# Fitting a nanobody to an Hpt domain

Our target is an Hpt domain-containing protein from Alphaproteobacteria. The site is a mostly helical surface, where a hydrophobic patch lies beside polar and charged side chains.

The target sequence: MSISPRALERMKELIGGDETVLAEILQSFIDEAEPLAEAVLAAARDGRLDLLGRAAHTIKSSARDFGDAEFAELCAAIEFGSKHGALVDAMESSQLIARGCLTLKEELAAYIGRELNGETT

The starting binder, a nanobody: EVQLQESGGGLVQAGGSLRLSCAASGRTFRIRLIGWFRQAPGKEREFVAEIRWYGDKTYYADSVKGRFTISRDNAKNTVYLQMNSLKPEDTAVYYCAAESWFSDDFDYWGQGTQVTVSS

Every structure and binding effect we discuss is computed rather than measured. Residues are numbered sequentially along each chain, not by an antibody scheme.

At the outset, the binder's CDR1 loop rests Phe29 against target Glu24, Ile25 and Ser28. In CDR2, Tyr54 meets target Ile15 and Val21, while CDR3 reaches the surface through Trp101, Phe102 and Asp104. Mutations are always in the binder, and each mutant is built from the running best and compared with it.

## 1. Glycine 55 to valine

We begin in CDR2, changing glycine 55, which has no steady target contact, to valine. In the prediction, this makes the binder stickier toward the target. Val55 only grazes target Glu13, Leu14, Ile15 and Gly16, so a little added hydrophobic surface may help, though such light contact is a thin explanation. We carry Val55 forward.

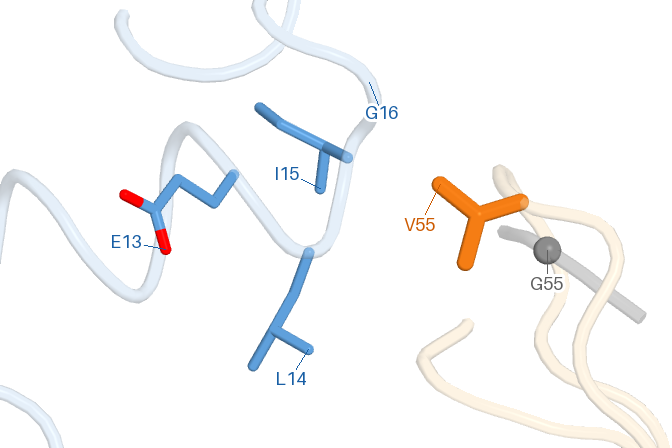
Glycine 55 to valine near target Glu13, Leu14, Ile15 and Gly16, with the old residue gray, the new orange and the target blue. The close-ups each come from a single predicted structure, whose polar contacts are dashed; the description keeps to bonds found in a majority of the models.

## 2. Phenylalanine 102 to leucine, aspartate 104 to asparagine

In CDR3 we change phenylalanine 102 to leucine and aspartate 104 to asparagine. Phe102 lies against target Ile25, Phe29, Ser62, Asp65 and Phe66, and its backbone hydrogen-bonds to Asp65. Asp104 forms salt bridges with target Lys60 and Arg64 and a hydrogen bond with Ser61.

This mutant is expected to bind far less tightly than the running best. No reliable binding pose emerges, and we cannot yet separate lost bulk from lost charge.

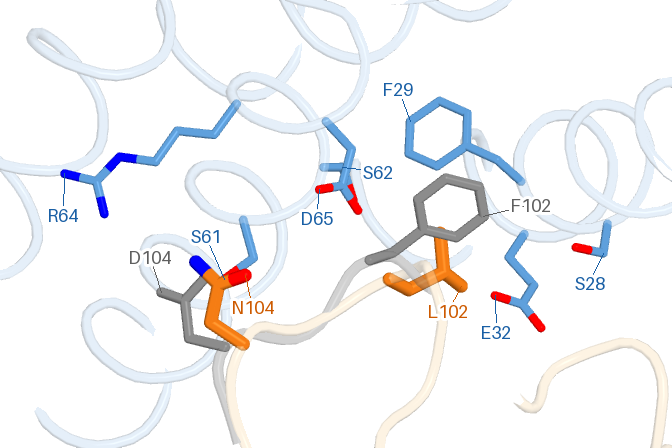
Phenylalanine 102 to leucine and aspartate 104 to asparagine, overlaid on the earlier pose near target Phe29, Ser61, Arg64 and Asp65.

## 3. Phenylalanine 102 to leucine

Now take phenylalanine 102 to leucine alone, replacing the ring that touches target Ile25, Phe29 and Phe66. Predicted effect: greatly weakened binding, again without a trustworthy pose. This mutation is enough to do the damage, perhaps because this version of the binder depends on the ring's larger surface.

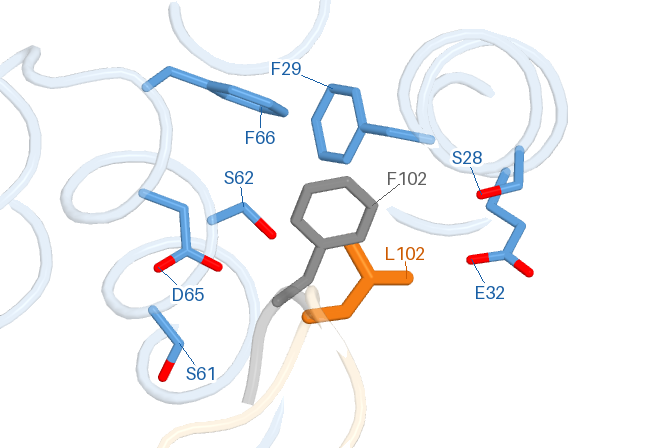
Phenylalanine 102 to leucine, overlaid on the earlier pose near target Phe29, Ser62, Asp65 and Phe66.

## 4. Tryptophan 101 to glycine

Next door, we change tryptophan 101, which covers target Met11, Leu14, Ile15 and Ile25, to glycine. Introduced into the running best, the mutation sharply loosens modelled binding, and the binder finds no convincing placement. Glycine probably leaves that hydrophobic patch uncovered and makes the loop floppier.

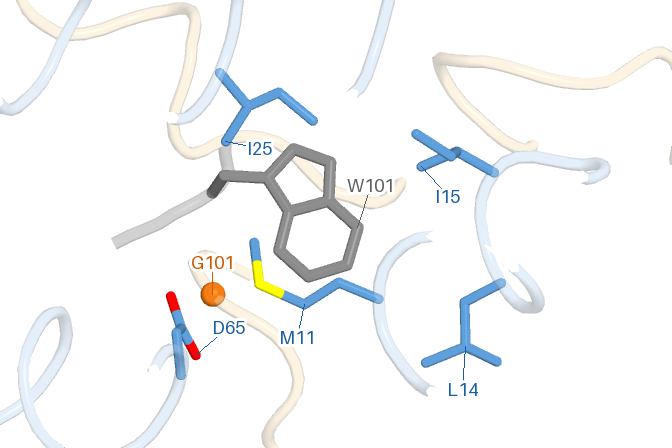
Tryptophan 101 to glycine beside target Met11, Leu14, Ile15 and Ile25.

## 5. Arginine 52 to phenylalanine

Back in CDR2, we change arginine 52, which makes no lasting target contact, to phenylalanine. The computed verdict is an improved binder. Phe52 settles against target Leu14, and binder Val55 now packs there too. A nonpolar ring presumably suits this leucine better than a charged side chain does. Phe52 joins the running best.

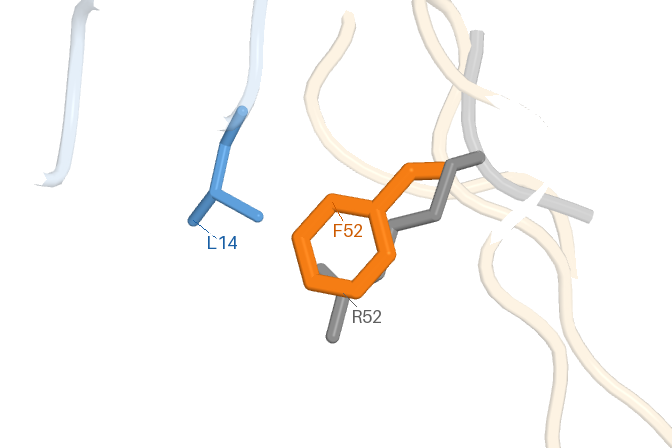
Arginine 52 to phenylalanine beside target Leu14.

## 6. Serine 100 to arginine, phenylalanine 102 to leucine

Here we pair serine 100 to arginine with phenylalanine 102 to leucine. Ser100 has no steady target contact, while Phe102 now touches target Met11 alongside its earlier partners. Set against the running best, this mutant shows superior predicted binding, and we keep both mutations.

Leu102 holds the ring's contacts except Met11, and Arg100 has no steady partner. Binder Asp105 gains a hydrogen bond to target His57, while CDR1 loses contacts with target Ser28 and Glu32. Why does leucine work now? Phe52, Arg100 or both may change how the loops sit, but the contacts do not settle it, and neither new mutation can take the credit alone.

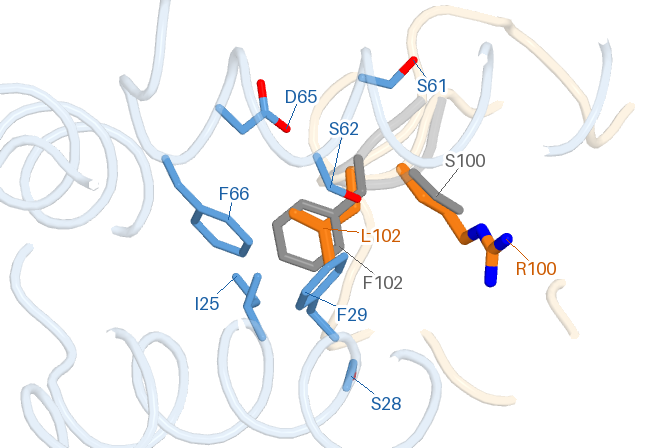
Serine 100 to arginine and phenylalanine 102 to leucine, with target Ile25, Phe29, Asp65 and Phe66.

## 7. Aspartate 104 to arginine

We reverse a charge with aspartate 104 to arginine. The aspartate hydrogen-bonds to target Ser61 and pairs with Arg64. In the model, the binder comes out about as sticky as before.

Arg104 pairs with target Asp65 instead, and the backbones of binder residues 102 and 103 gain hydrogen bonds to target Ser62 and Ser61. With both charges available on the target, one salt bridge apparently substitutes for another. We keep Asp104.

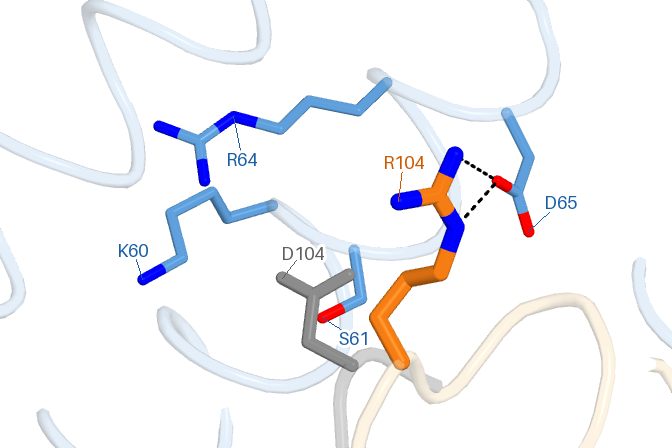
Aspartate 104 to arginine among target Lys60, Ser61, Arg64 and Asp65.

## 8. Leucine 102 to tyrosine, aspartate 105 to threonine

Next come leucine 102 to tyrosine and aspartate 105 to threonine. Leu102 nestles against target Ile25, Phe29 and Phe66, and Asp105 hydrogen-bonds to target His57. We predict that this mutant binds far less tightly than the running best.

Tyr102 keeps much of the packing and hydrogen-bonds to the backbone of target Ile25. Thr105 loses hold of His57, and binder Asp104 loses its bond to target Ser61. Either mutation could be responsible.

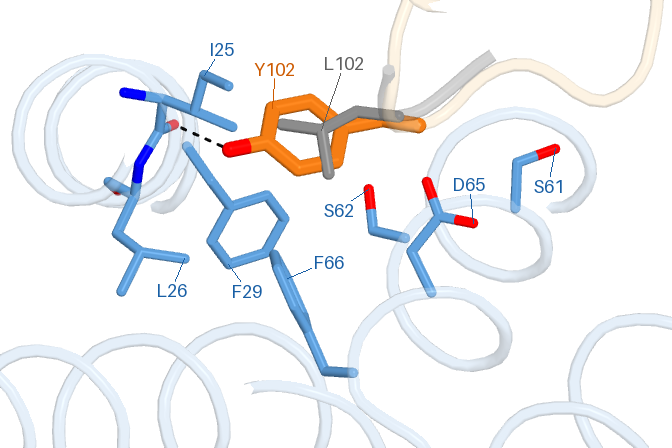
Leucine 102 to tyrosine, one of the pair of mutations, near target Ile25, Phe29 and Phe66.

## 9. Phenylalanine 52 to glycine

Consider phenylalanine 52 to glycine, removing the ring that rests on target Leu14. The computed effect is much weaker binding, with no dependable pose. That fits the idea that covering Leu14 helps anchor the binder, although glycine may also destabilize the loop.

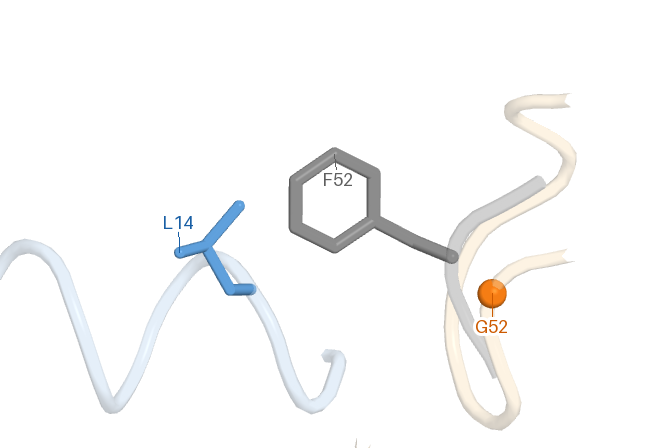
Phenylalanine 52 to glycine beside target Leu14.

## 10. Leucine 102 to threonine

We change leucine 102, still seated against target Ile25, Phe29 and Phe66, to threonine. Built into the running best, this mutation greatly loosens predicted binding. Thr102 retains target Ser62, Phe66 and the backbone bond to Asp65, but no longer reaches Ile25 or Phe29. It seems too short and polar for this pocket.

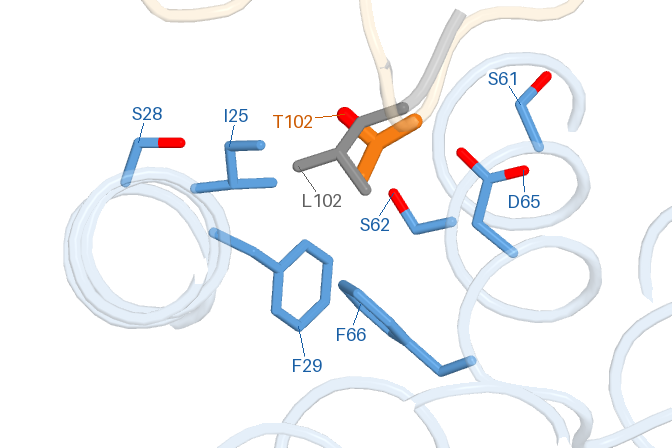
Leucine 102 to threonine among target Ile25, Phe29, Ser62 and Phe66.

## 11. Leucine 102 to tyrosine

Now we try leucine 102 to tyrosine by itself, in the same pocket lined by target Ile25, Phe29 and Phe66. The modelled verdict is an impaired binder.

Tyr102 hydrogen-bonds to target Ser28 but gives up Ile25, and binder Asp105 loses target His57. A bulky ring with a polar tip probably fits awkwardly here. The setback is smaller than in mutant 8, suggesting that Thr105 added to the harm there.

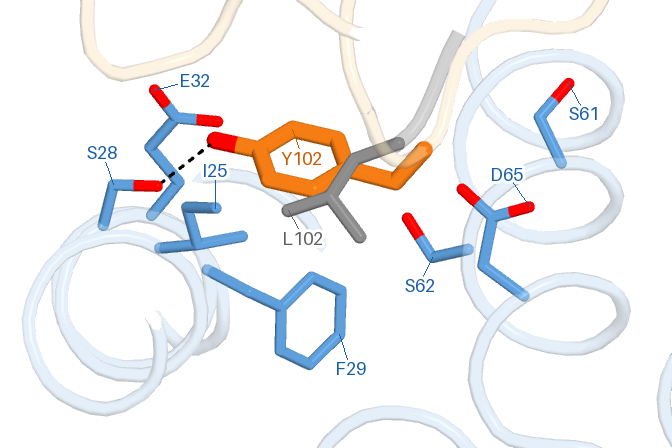
Leucine 102 to tyrosine near target Ile25, Ser28, Phe29 and Asp65.

## 12. Phenylalanine 52 to arginine, leucine 102 to phenylalanine

We restore two starting residues, with phenylalanine 52 to arginine and leucine 102 to phenylalanine. Phe52 covers target Leu14, while Leu102 fills its pocket and bonds through its backbone to target Asp65. Compared with the running best, computed binding is far inferior.

Arg52 only brushes Leu14. Phe102 reaches target Met11 but lacks the backbone bond, and binder Asp105 loses target His57. Uncovering Leu14 is a plausible cause, though we cannot divide the blame.

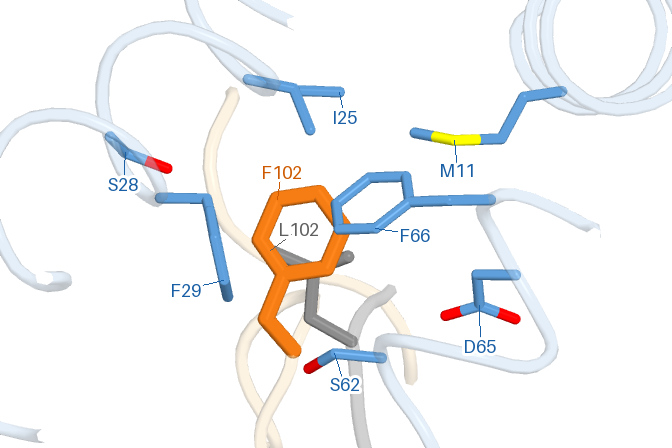
Leucine 102 to phenylalanine, one of the pair of mutations, near target Met11, Ile25, Phe29 and Asp65.

## 13. Phenylalanine 52 to leucine, tyrosine 54 to phenylalanine

Within CDR2, we combine phenylalanine 52 to leucine with tyrosine 54 to phenylalanine. The old rings touch target Leu14 and target Ile15 and Val21, respectively. Together the mutations make the binder much less sticky in the prediction.

Phe54 keeps tyrosine's partners, whereas Leu52 hardly reaches Leu14. That points toward position 52, but the missing hydroxyl at 54 may matter too.

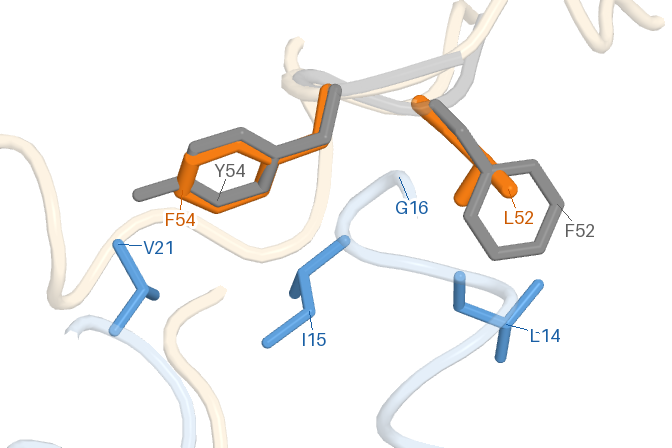
Phenylalanine 52 to leucine and tyrosine 54 to phenylalanine beside target Leu14, Ile15 and Val21.

## 14. Tryptophan 101 to histidine

We change tryptophan 101, spread across target Met11, Leu14, Ile15 and Ile25, to histidine. This mutant should, by the calculation, bind far less tightly than the running best. No credible pose appears. Histidine is aromatic but smaller and more polar, so this patch seems to need a broad hydrophobic face.

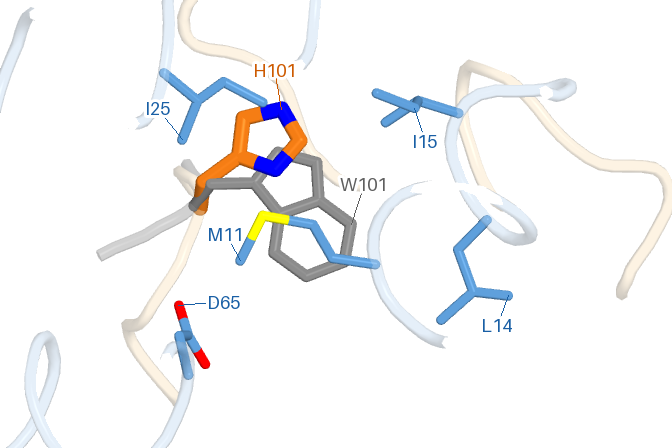
Tryptophan 101 to histidine, overlaid on the earlier pose near target Met11, Leu14, Ile15 and Ile25.

## 15. Aspartate 104 to tyrosine

With aspartate 104 to tyrosine, we replace the partner of target Ser61 and Arg64 with an uncharged ring. Predicted effect: binding stays about as it is.

Tyr104 lies against target Ser61 and Ser62 and hydrogen-bonds to Asp65. Binder Leu102 loses its backbone bond to Asp65, and binder Asp105 loses target His57. Gains and losses appear to balance, so position 104 seems not to require a charge. Asp104 stays.

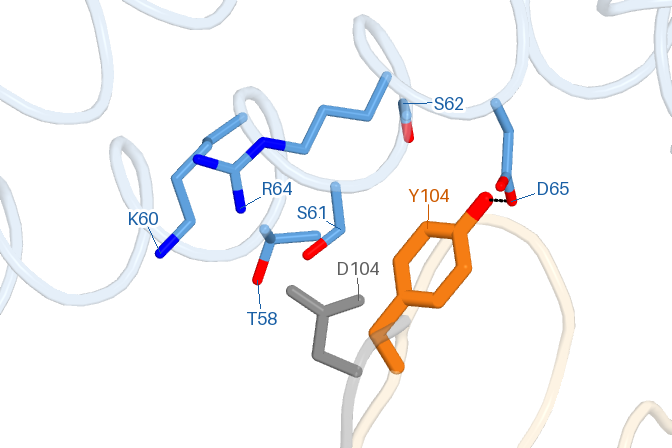
Aspartate 104 to tyrosine near target Ser61, Ser62, Arg64 and Asp65.

## 16. Leucine 102 to histidine

We change leucine 102, in contact with target Ile25, Phe29 and Phe66, to histidine. Placed in the running best, this mutation loosens modelled binding. His102 adds hydrogen bonds to target Asp65 and the backbone of Ile25, but stops packing against Ile25. Those bonds probably fail to repay the cost of burying a polar ring.

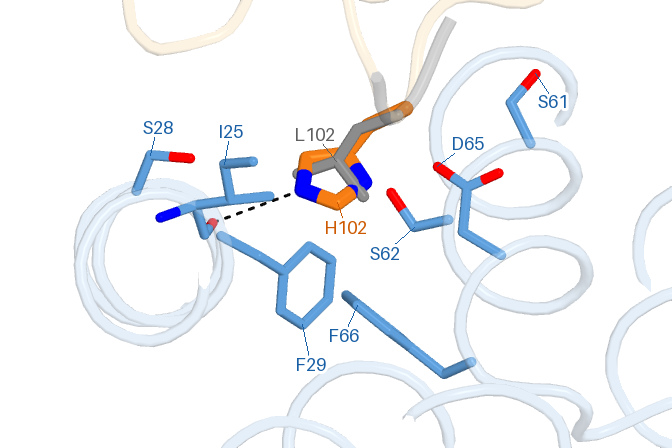
Leucine 102 to histidine among target Ile25, Phe29, Asp65 and Phe66.

## What this target wants from a binder

The best design overall is mutant 6, carrying Phe52, Val55, Arg100 and Leu102. It is predicted to bind far better than the starting nanobody, with a confidently modelled interface.

Its sequence: EVQLQESGGGLVQAGGSLRLSCAASGRTFRIRLIGWFRQAPGKEREFVAEIFWYVDKTYYADSVKGRFTISRDNAKNTVYLQMNSLKPEDTAVYYCAAERWLSDDFDYWGQGTQVTVSS

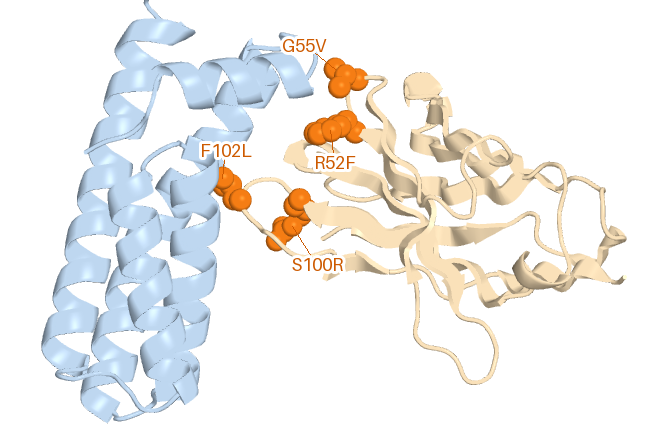
The final complex, with the target pale blue, the binder pale orange and side chains that differ from the start as orange spheres.

The predictions favor a hydrophobic center. Keep the binder's large Trp101 over target Met11, Leu14, Ile15 and Ile25, and cover Leu14 with an aromatic ring at binder position 52, supported by Val55. Binder Tyr54 and Phe29 extend the packing, though neither is tested alone. At binder position 102, they favor a nonpolar side chain reaching target Ile25, Phe29 and Phe66. Leucine serves alongside Phe52 and Arg100, but fares badly without that pair.

The polar edge looks more forgiving. Binder position 104 accepts aspartate, arginine or tyrosine, and the bond from binder Asp105 to target His57 may help without being essential. What the predictions discourage is shrinking the rings at binder positions 52 and 101, or putting a polar side chain at 102, even one that makes new hydrogen bonds.